# Designing a minibinder for Vairimorpha glutathione peroxidase

The target was glutathione peroxidase from Vairimorpha.

Target sequence: MSDFYSLSALDTSKSLVDLSSYKDNLLIISNVASDCGLTKSNYTSFKLLIDEYYDKGLRILLFPCSQFLNQESGDIESIKKRVEEISPKLILFDKIDVMGSKQDPIFKYLRSNEPSGWFNFVKWNFMKWVVKDGKVLKRFGPTEIIKSEDISQYFSK

Starting binder: QRLRILRNLKRAYGDHPEIYEFLLMLFLMGERNPDFKLAEDDVAEMLNIFSKFYPNFKSGYSKFRKEKGIDGLITAMQFVQYAAEVNQ

Predicted starting complex, target first:
């Protein structure tokens, strides 16, 4: 099993979720915020993608993070309600850190295993990684909106 | 002191936007949380990356830690202070 699938995270109910439960899925993983200027555009993209690809195996894993100007300051139940209003198919986890000595191991893995980039630290809200079979296929920066054509090749007919 | 750090960061790193913006981000995080500690392997990576563009960035770090009495993990603000001082 890939080192990625040995990782786990707390869901919004504080229950531990093993990433191995997603081993057959294409994943989009993102650190998110509710009050960022990039929130609307990124969540609009997430909704369009999950509507199109959920039944084909896409899962979108969202990790709230308050480290970038405290733009995710609400409690987890308020964040959950907002995300569910966008789509109940989006998967929300508990708040995490993505920088510093307490950074979440999932995000350490993502930034350490991407195929390119000389400067891979998490720098802002809405970094996004596409993952399949434990491999980081691509990273999208905060302003880079994922479109259907960016991931369509990973779904066969 | 805040202003002096910010001026030094722009002067020293302004011609490399990705490094400059990252150091500003660390500065803002350190202001909000003075106890915000950086992971040891992340610091090692930052020293290596920055030394590719600023040749003596890595070699001054041990002296800085000793002078400031840093025994454990460095805080984000301390690292930003180091960056502002080493390329002064």
């Amino acid at each position: 099993m890939s080192d990625f699938y040995s990782l786990s995270a707390l869901d919004t109910s504080k229950s531990l979720v093993d990433l191995s439960s997603y081993k057959d899925n294409l994943l989009i993983i993102s650190n998110v915020a509710s009050d960022c200027g990039l929130t609307k555009s990124n969540y609009t993209s997430f909704k369009l993608l999950i509507d199109e690809y959920y039944d084909k195996g896409l899962r979108i894993l969202l990790f709230p993070c308050s480290q970038f100007l405290n733009q995710e300051s609400g409690d987890i139940e308020s964040i959950k309600k907002r995300v569910e209003e966008i789509s109940p198919k989006l998967i929300l986890f508990d708040k995490i850190d993505v920088m510093g000595s307490k950074q979440d191991p999932i995000f350490k893995y993502l930034r350490s295993n991407e195929p390119s980039g000389w400067f891979n630290f998490v720098k802002w809200n809405f970094m996004k990684w596409v993952v399949k079979d434990g491999k980081v296929l691509k990273r999208f920066g905060p302003t880079e909106i994922i479109k259907s054509e960016d991931i369509s090749q990973y779904f066969s007919k | 002191q805040r202003l002096r750090i910010l001026r030094n960061l722009k002067r020293a790193y302004g011609d490399h936007p990705e490094i400059y913006e990252f150091l500003l981000m660390l500065f803002l995080m350190g202001e909000r949380n003075p106890d915000f500690k950086l992971a040891e392997d992340d610091v090692a990576e930052m020293l290596n990356i920055f030394s590719k563009f600023y040749p003596n960035f890595k070699s001054g770090y041990s002296k800085f830690r000793k002078e400031k009495g840093i025994d454990g993990l460095i805080t984000a603000m301390q690292f930003v202070q180091y960056a502002a001082e080493v390329n002064q």

All structures and binding effects were predicted from modelled interfaces, not measured.

## 1. K37E+E45Y

The binder's loop residue K37 made a backbone hydrogen bond with target S101, while E45, in helix 3, paired with target R111 and touched F121. The variant was predicted to outperform the starting binder and became the incumbent. E37 kept the backbone bond. Y45 gave up the salt bridge but lay against target N120 and F121 and hydrogen-bonded to the W118 and N120 backbone, plausibly a worthwhile exchange, although neither substitution was isolated.

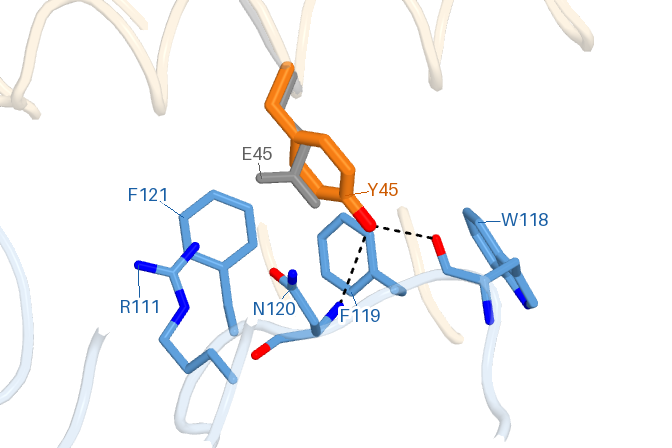
E45Y near target R111, W118, N120 and F121, with the old side chain gray, the new one orange and target residues blue. Dashes in these pictures mark polar contacts in a single prediction; the description keeps to bonds found in a majority of the models.

## 2. F36E+E37L

Binder loop residue F36 rested on target M99 and G100, and E37 bonded to the S101 backbone. Predicted binding decreased. L37 preserved that bond, but E36 lost the packing and sat near target D97, suggesting a penalty from like charges.

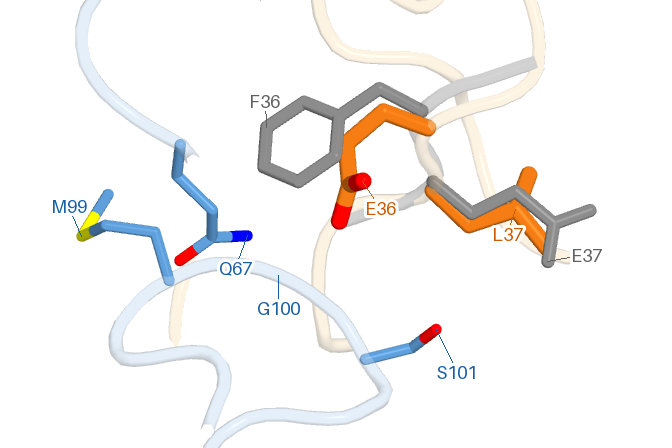
F36E+E37L near target M99, G100 and S101.

## 3. E18I+L38Y

In helix 2, E18 hydrogen-bonded to target W118 and paired with K123; loop residue L38 grazed target G100 and S101. These substitutions were expected to weaken binding. Y38 reached target F121, but I18 kept only packing against W118. The lost polar bonds may have outweighed the new contact.

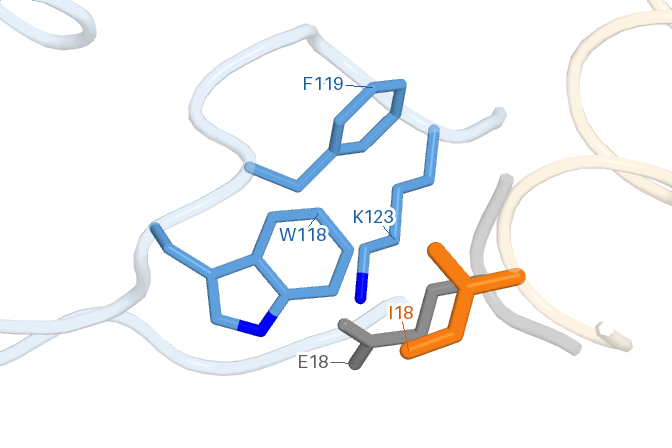
E18I near target W118, F119 and K123.

## 4. R32M+M46Q+L73Y

R32 in helix 2 touched target N70, M46 in helix 3 lay against target F121, and loop residue L73 skimmed target S101. Computed binding strength was far below the incumbent's. M32 added target L69 and Y73 settled against S101, but Q46 nearly lost F121, and binder F22 left target M99 and F119. Weaker hydrophobic packing was a plausible cause.

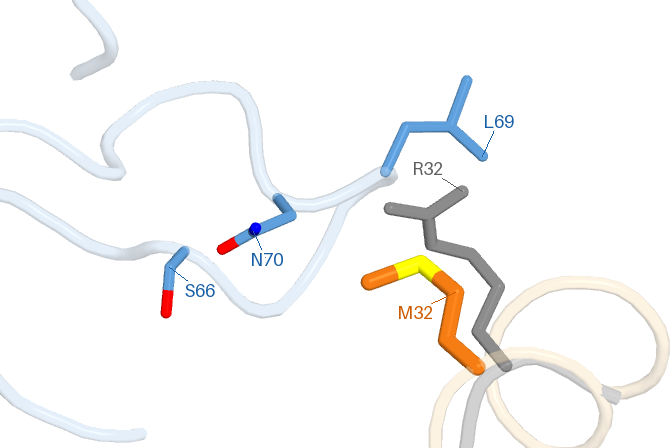
R32M near target S66, L69 and N70.

## 5. A39S+F50L

Loop residue A39 brushed target G100, S101 and Q103, while F50 in helix 3 contacted target F119. The target was predicted to find this variant a far looser partner. The complex could not be modelled reliably, so contacts offered no explanation.

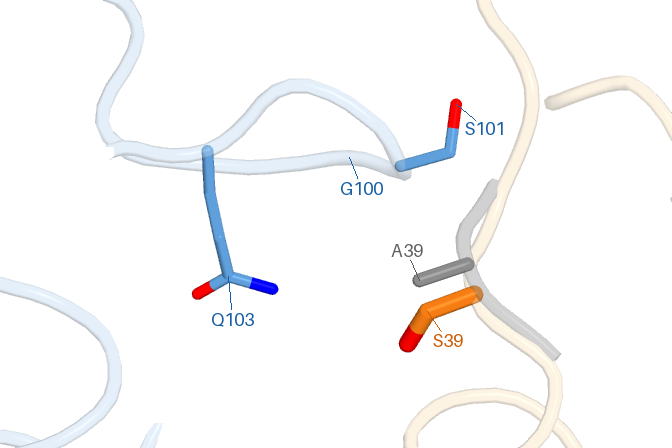
A39S near target G100, S101 and Q103.

## 6. E18D+F22E+A39V

E18 engaged target W118 and K123, F22 in helix 2 nestled among target M99, F119 and F121, and A39 bordered target S101. The incumbent remained much the better predicted binder. D18 kept K123 but lost W118, E22 brought charge against the target's phenylalanines, and V39 pressed on S101. Binder D42 also lost its bonds to target Q103 and K108. Burying a carboxylate among aromatic rings was probably among the costs.

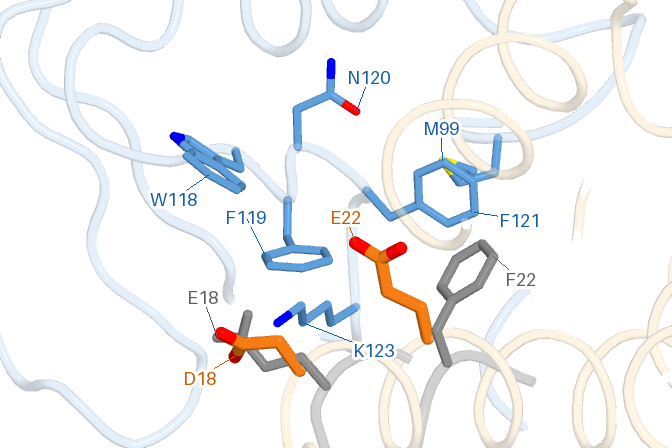
F22E+E18D near target M99, W118, F119, F121 and K123.

## 7. M46E

Binder M46 leaned on target F121. With glutamate there, computed binding fell. E46 made no lasting target contact, and binder F22 and M29 slipped off target M99. This single substitution suggested that the aromatic surface suited methionine's nonpolar chain better than a charge.

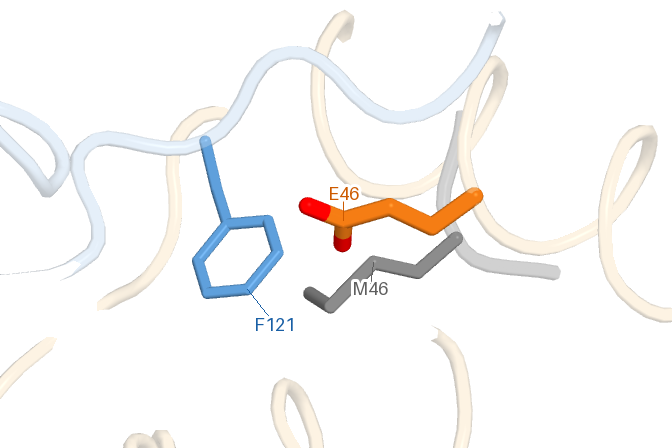
M46E near target F121.

## 8. L38N+D41T+M46L

L38 lightly touched target G100 and S101, D41 in helix 3 paired with target K108, and M46 met target F121. Making these substitutions was expected to weaken binding greatly. No dependable pose emerged. Threonine could not replace the salt bridge, but the cause remained uncertain.

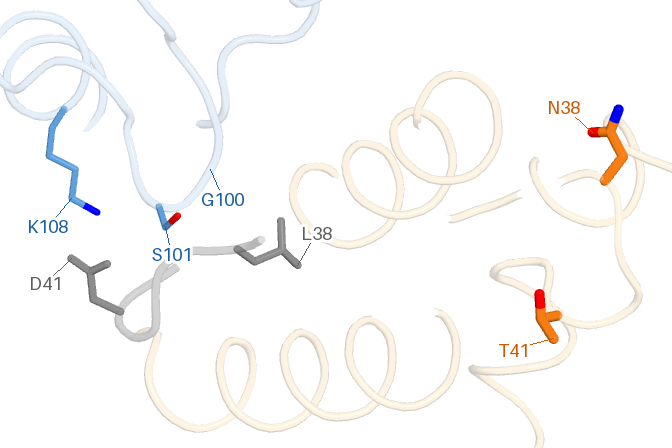
L38N+D41T, laid onto the earlier design's pose, near target G100, S101 and K108.

## 9. A39S

Binder A39 sat at the edge of target G100, S101 and Q103. Predicted binding with serine was weaker than the incumbent's. S39 made the same faint contacts, but binder D42 lost its salt bridge to target K108. Even a small enlargement here may have disturbed the neighbouring helix.

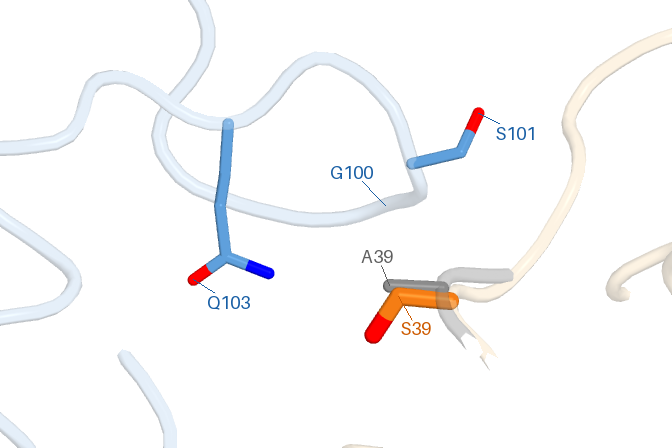
A39S near target G100, S101 and Q103.

## 10. F36M

Binder F36 covered target M99 and G100. The methionine variant was predicted to be a tighter partner and became the incumbent. M36 retained both contacts, binder L26 reached target M99, and binder E37 gained a further hydrogen bond to target S101. A flexible, still nonpolar side chain probably let the loop settle more closely.

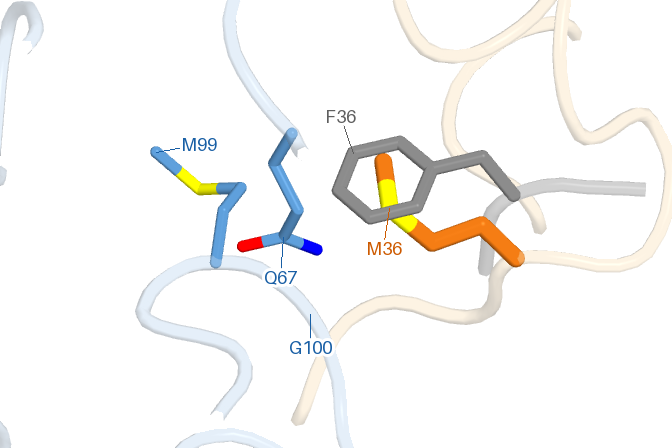
F36M near target Q67, M99 and G100.

## 11. H16I+A39N+M46V

Loop residue H16 touched target W118, A39 grazed the target loop around S101, and M46 contacted target F121. The incumbent was predicted to bind far better than this variant. I16 nearly lost W118, N39 made only glancing contacts, and V46 kept F121. Binder E18 also lost its salt bridge with target K123. Several small losses may have accumulated.

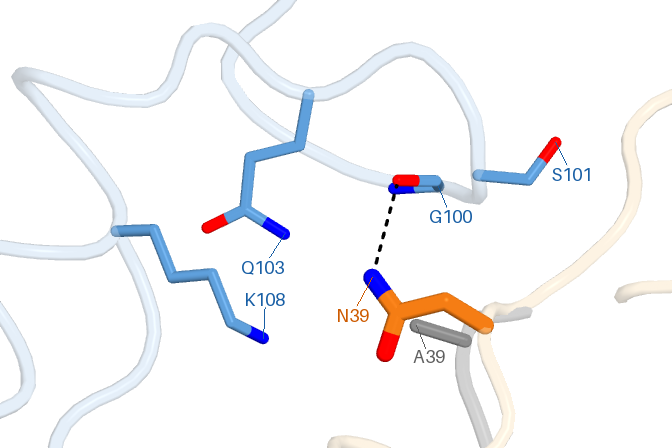
A39N near target G100, S101, Q103 and K108.

## 12. I49A

I49, in helix 3, rested against target W118. Predicted binding was essentially unchanged, and the incumbent stayed. A49 still touched W118, which binder F50 now reached too, so bulk at position 49 appeared dispensable.

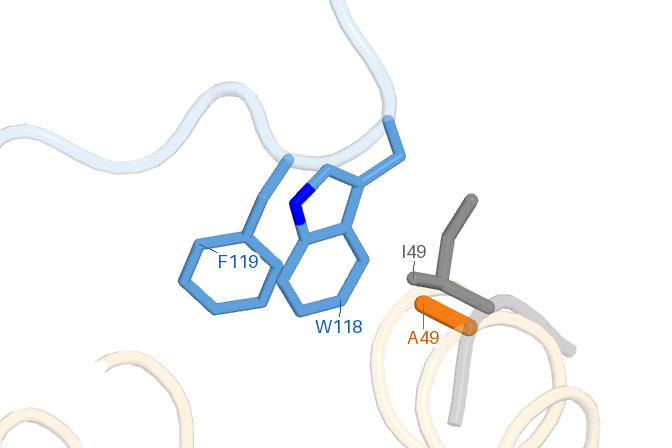
I49A near target W118 and F119.

## 13. L26Y+L28E+D42E

In helix 2, L26 contacted target M99 and L28 skimmed target L69. D42 in helix 3 engaged target Q103, K108, R111 and F121. The substitutions were expected to make binding much weaker. The modelled placement was too uncertain to interpret. Lengthening D42 could have upset its polar network, but this was not tested alone.

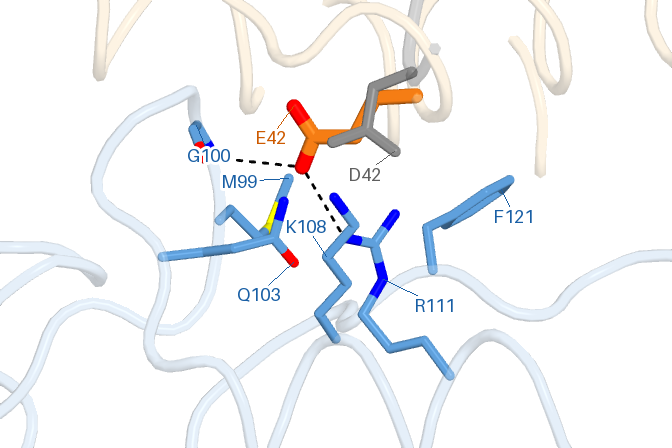
D42E near target Q103, K108, R111 and F121.

## 14. A39D+D41L+F50T

A39 bordered target Q103, D41 paired with target K108, and F50 met target F119. Modelled binding strength fell far below the incumbent's. D39 took up a salt bridge with K108, while L41 and T50 had no stable target contacts. Relocating the charge apparently could not make up for the combined losses.

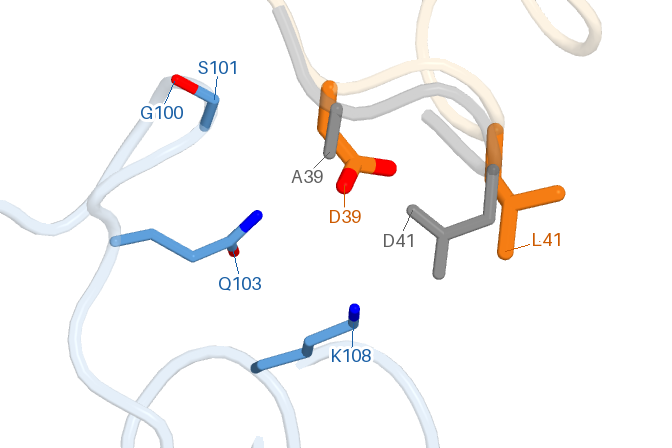
A39D+D41L near target S101, Q103 and K108.

## 15. E37Q+F50V

E37 hydrogen-bonded to target S101, and F50 lay against target F119. The variant was predicted to be a looser partner. Q37 preserved the hydrogen bonds, whereas V50 no longer reached the target, making the lost ring the likelier cause.

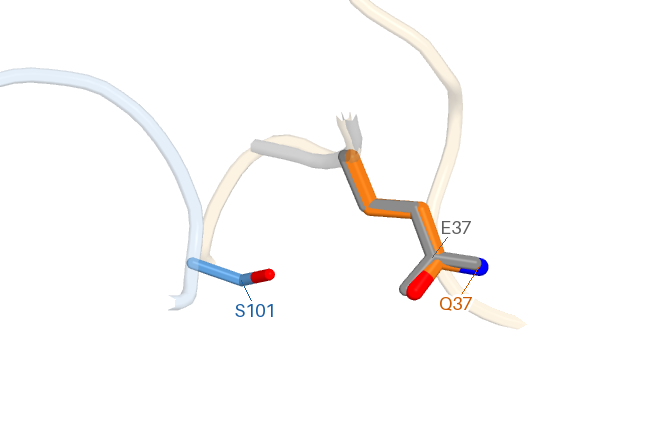
E37Q near target S101.

## 16. D41E+Y45F

D41 paired with target K108, while Y45 lay across target F119, N120 and F121 and bonded to the W118 and N120 backbone. The incumbent was much the stronger predicted binder. E41 kept the salt bridge and F45 kept the packing, but the backbone hydrogen bonds vanished. This pointed to the tyrosine hydroxyl, although D41E may have contributed.

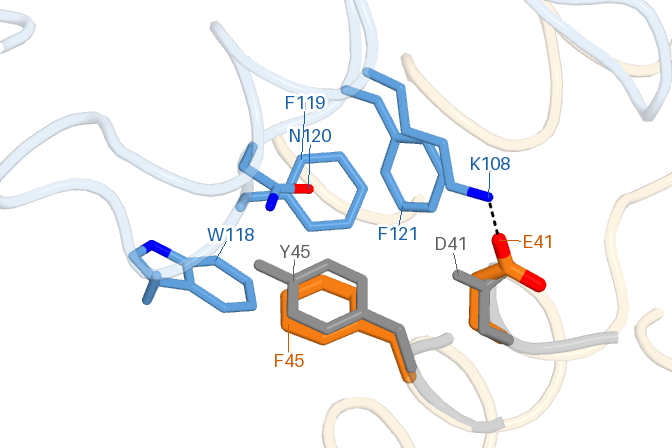
Y45F+D41E near target K108, W118, N120 and F121.

## 17. E37D+L38F+I49A

E37 bonded to target S101, L38 only grazed target G100 and S101, and I49 touched target W118. Predicted binding increased, and the variant became the incumbent. D37 hydrogen-bonded to S101 through backbone and side chain, F38 fitted against target M99, G100 and F121, and A49 touched target W118 and F119. Since I49A alone had been neutral, the loop substitutions were the likelier source, perhaps by filling out the hydrophobic interface.

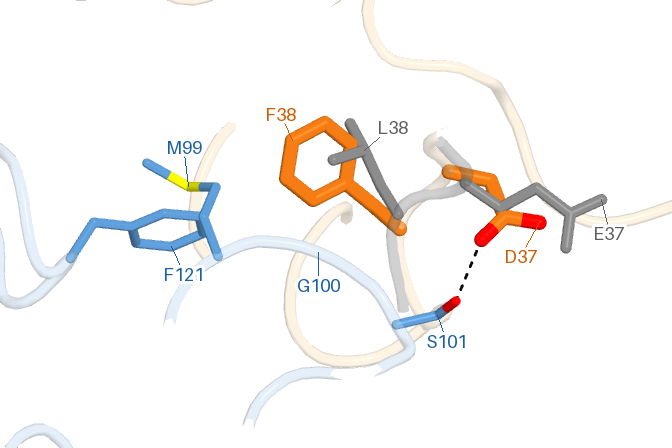
L38F+E37D near target M99, G100, S101 and F121.

## 18. F50I

Binder F50 now contacted both target W118 and F119. Substituting isoleucine was expected to weaken binding. I50 held neither contact, and binder M25 lost target M99. Like valine and threonine, isoleucine probably lacked the ring's reach.

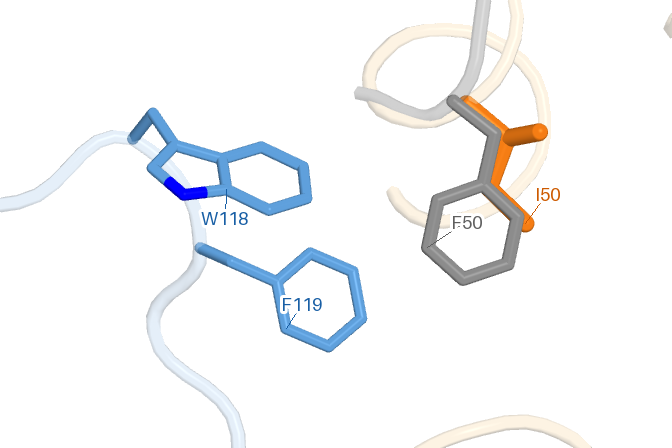
F50I near target W118 and F119.

## What the predictions favored

The best design was variant 17, which carried F36M+E37D+L38F+E45Y+I49A relative to the start and was predicted to bind far better, with a confidently modelled interface.

Final binder: QRLRILRNLKRAYGDHPEIYEFLLMLFLMGERNPDMDFAEDDVAYMLNAFSKFYPNFKSGYSKFRKEKGIDGLITAMQFVQYAAEVNQ

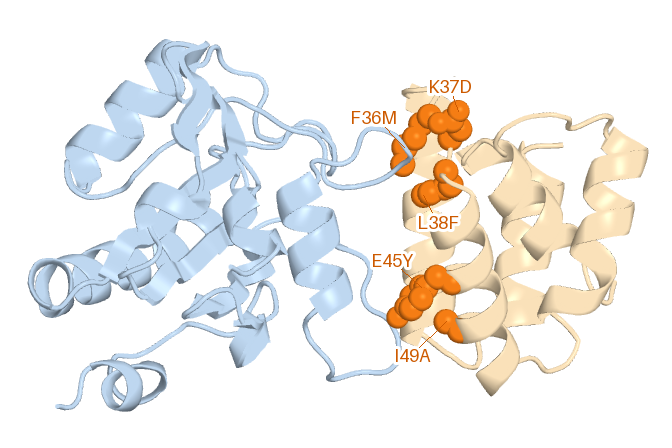
The final complex, with the target pale blue, the binder pale orange and side chains that differ from the start as orange spheres.

The predictions favored nonpolar cover for target M99, W118, F119 and F121: aromatic rings at binder positions 22, 38 and 50, and methionines at 36 and 46. Tyrosine at 45 combined packing with a hydrogen bond to the target backbone, while alanine sufficed at 49.

Around this patch, the favored binder kept E18 bonded to target W118, D41 paired with target K108, and D42 engaging target Q103, K108 and R111. Position 37 held target S101 through its backbone with varied side chains, and aspartate added a side-chain bond. Many of these preferences rested on combined substitutions and so remained tentative.

The predictions argued against acidic side chains at binder positions 22, 36 and 46, anything larger than alanine at 39, and smaller replacements for the ring at 50.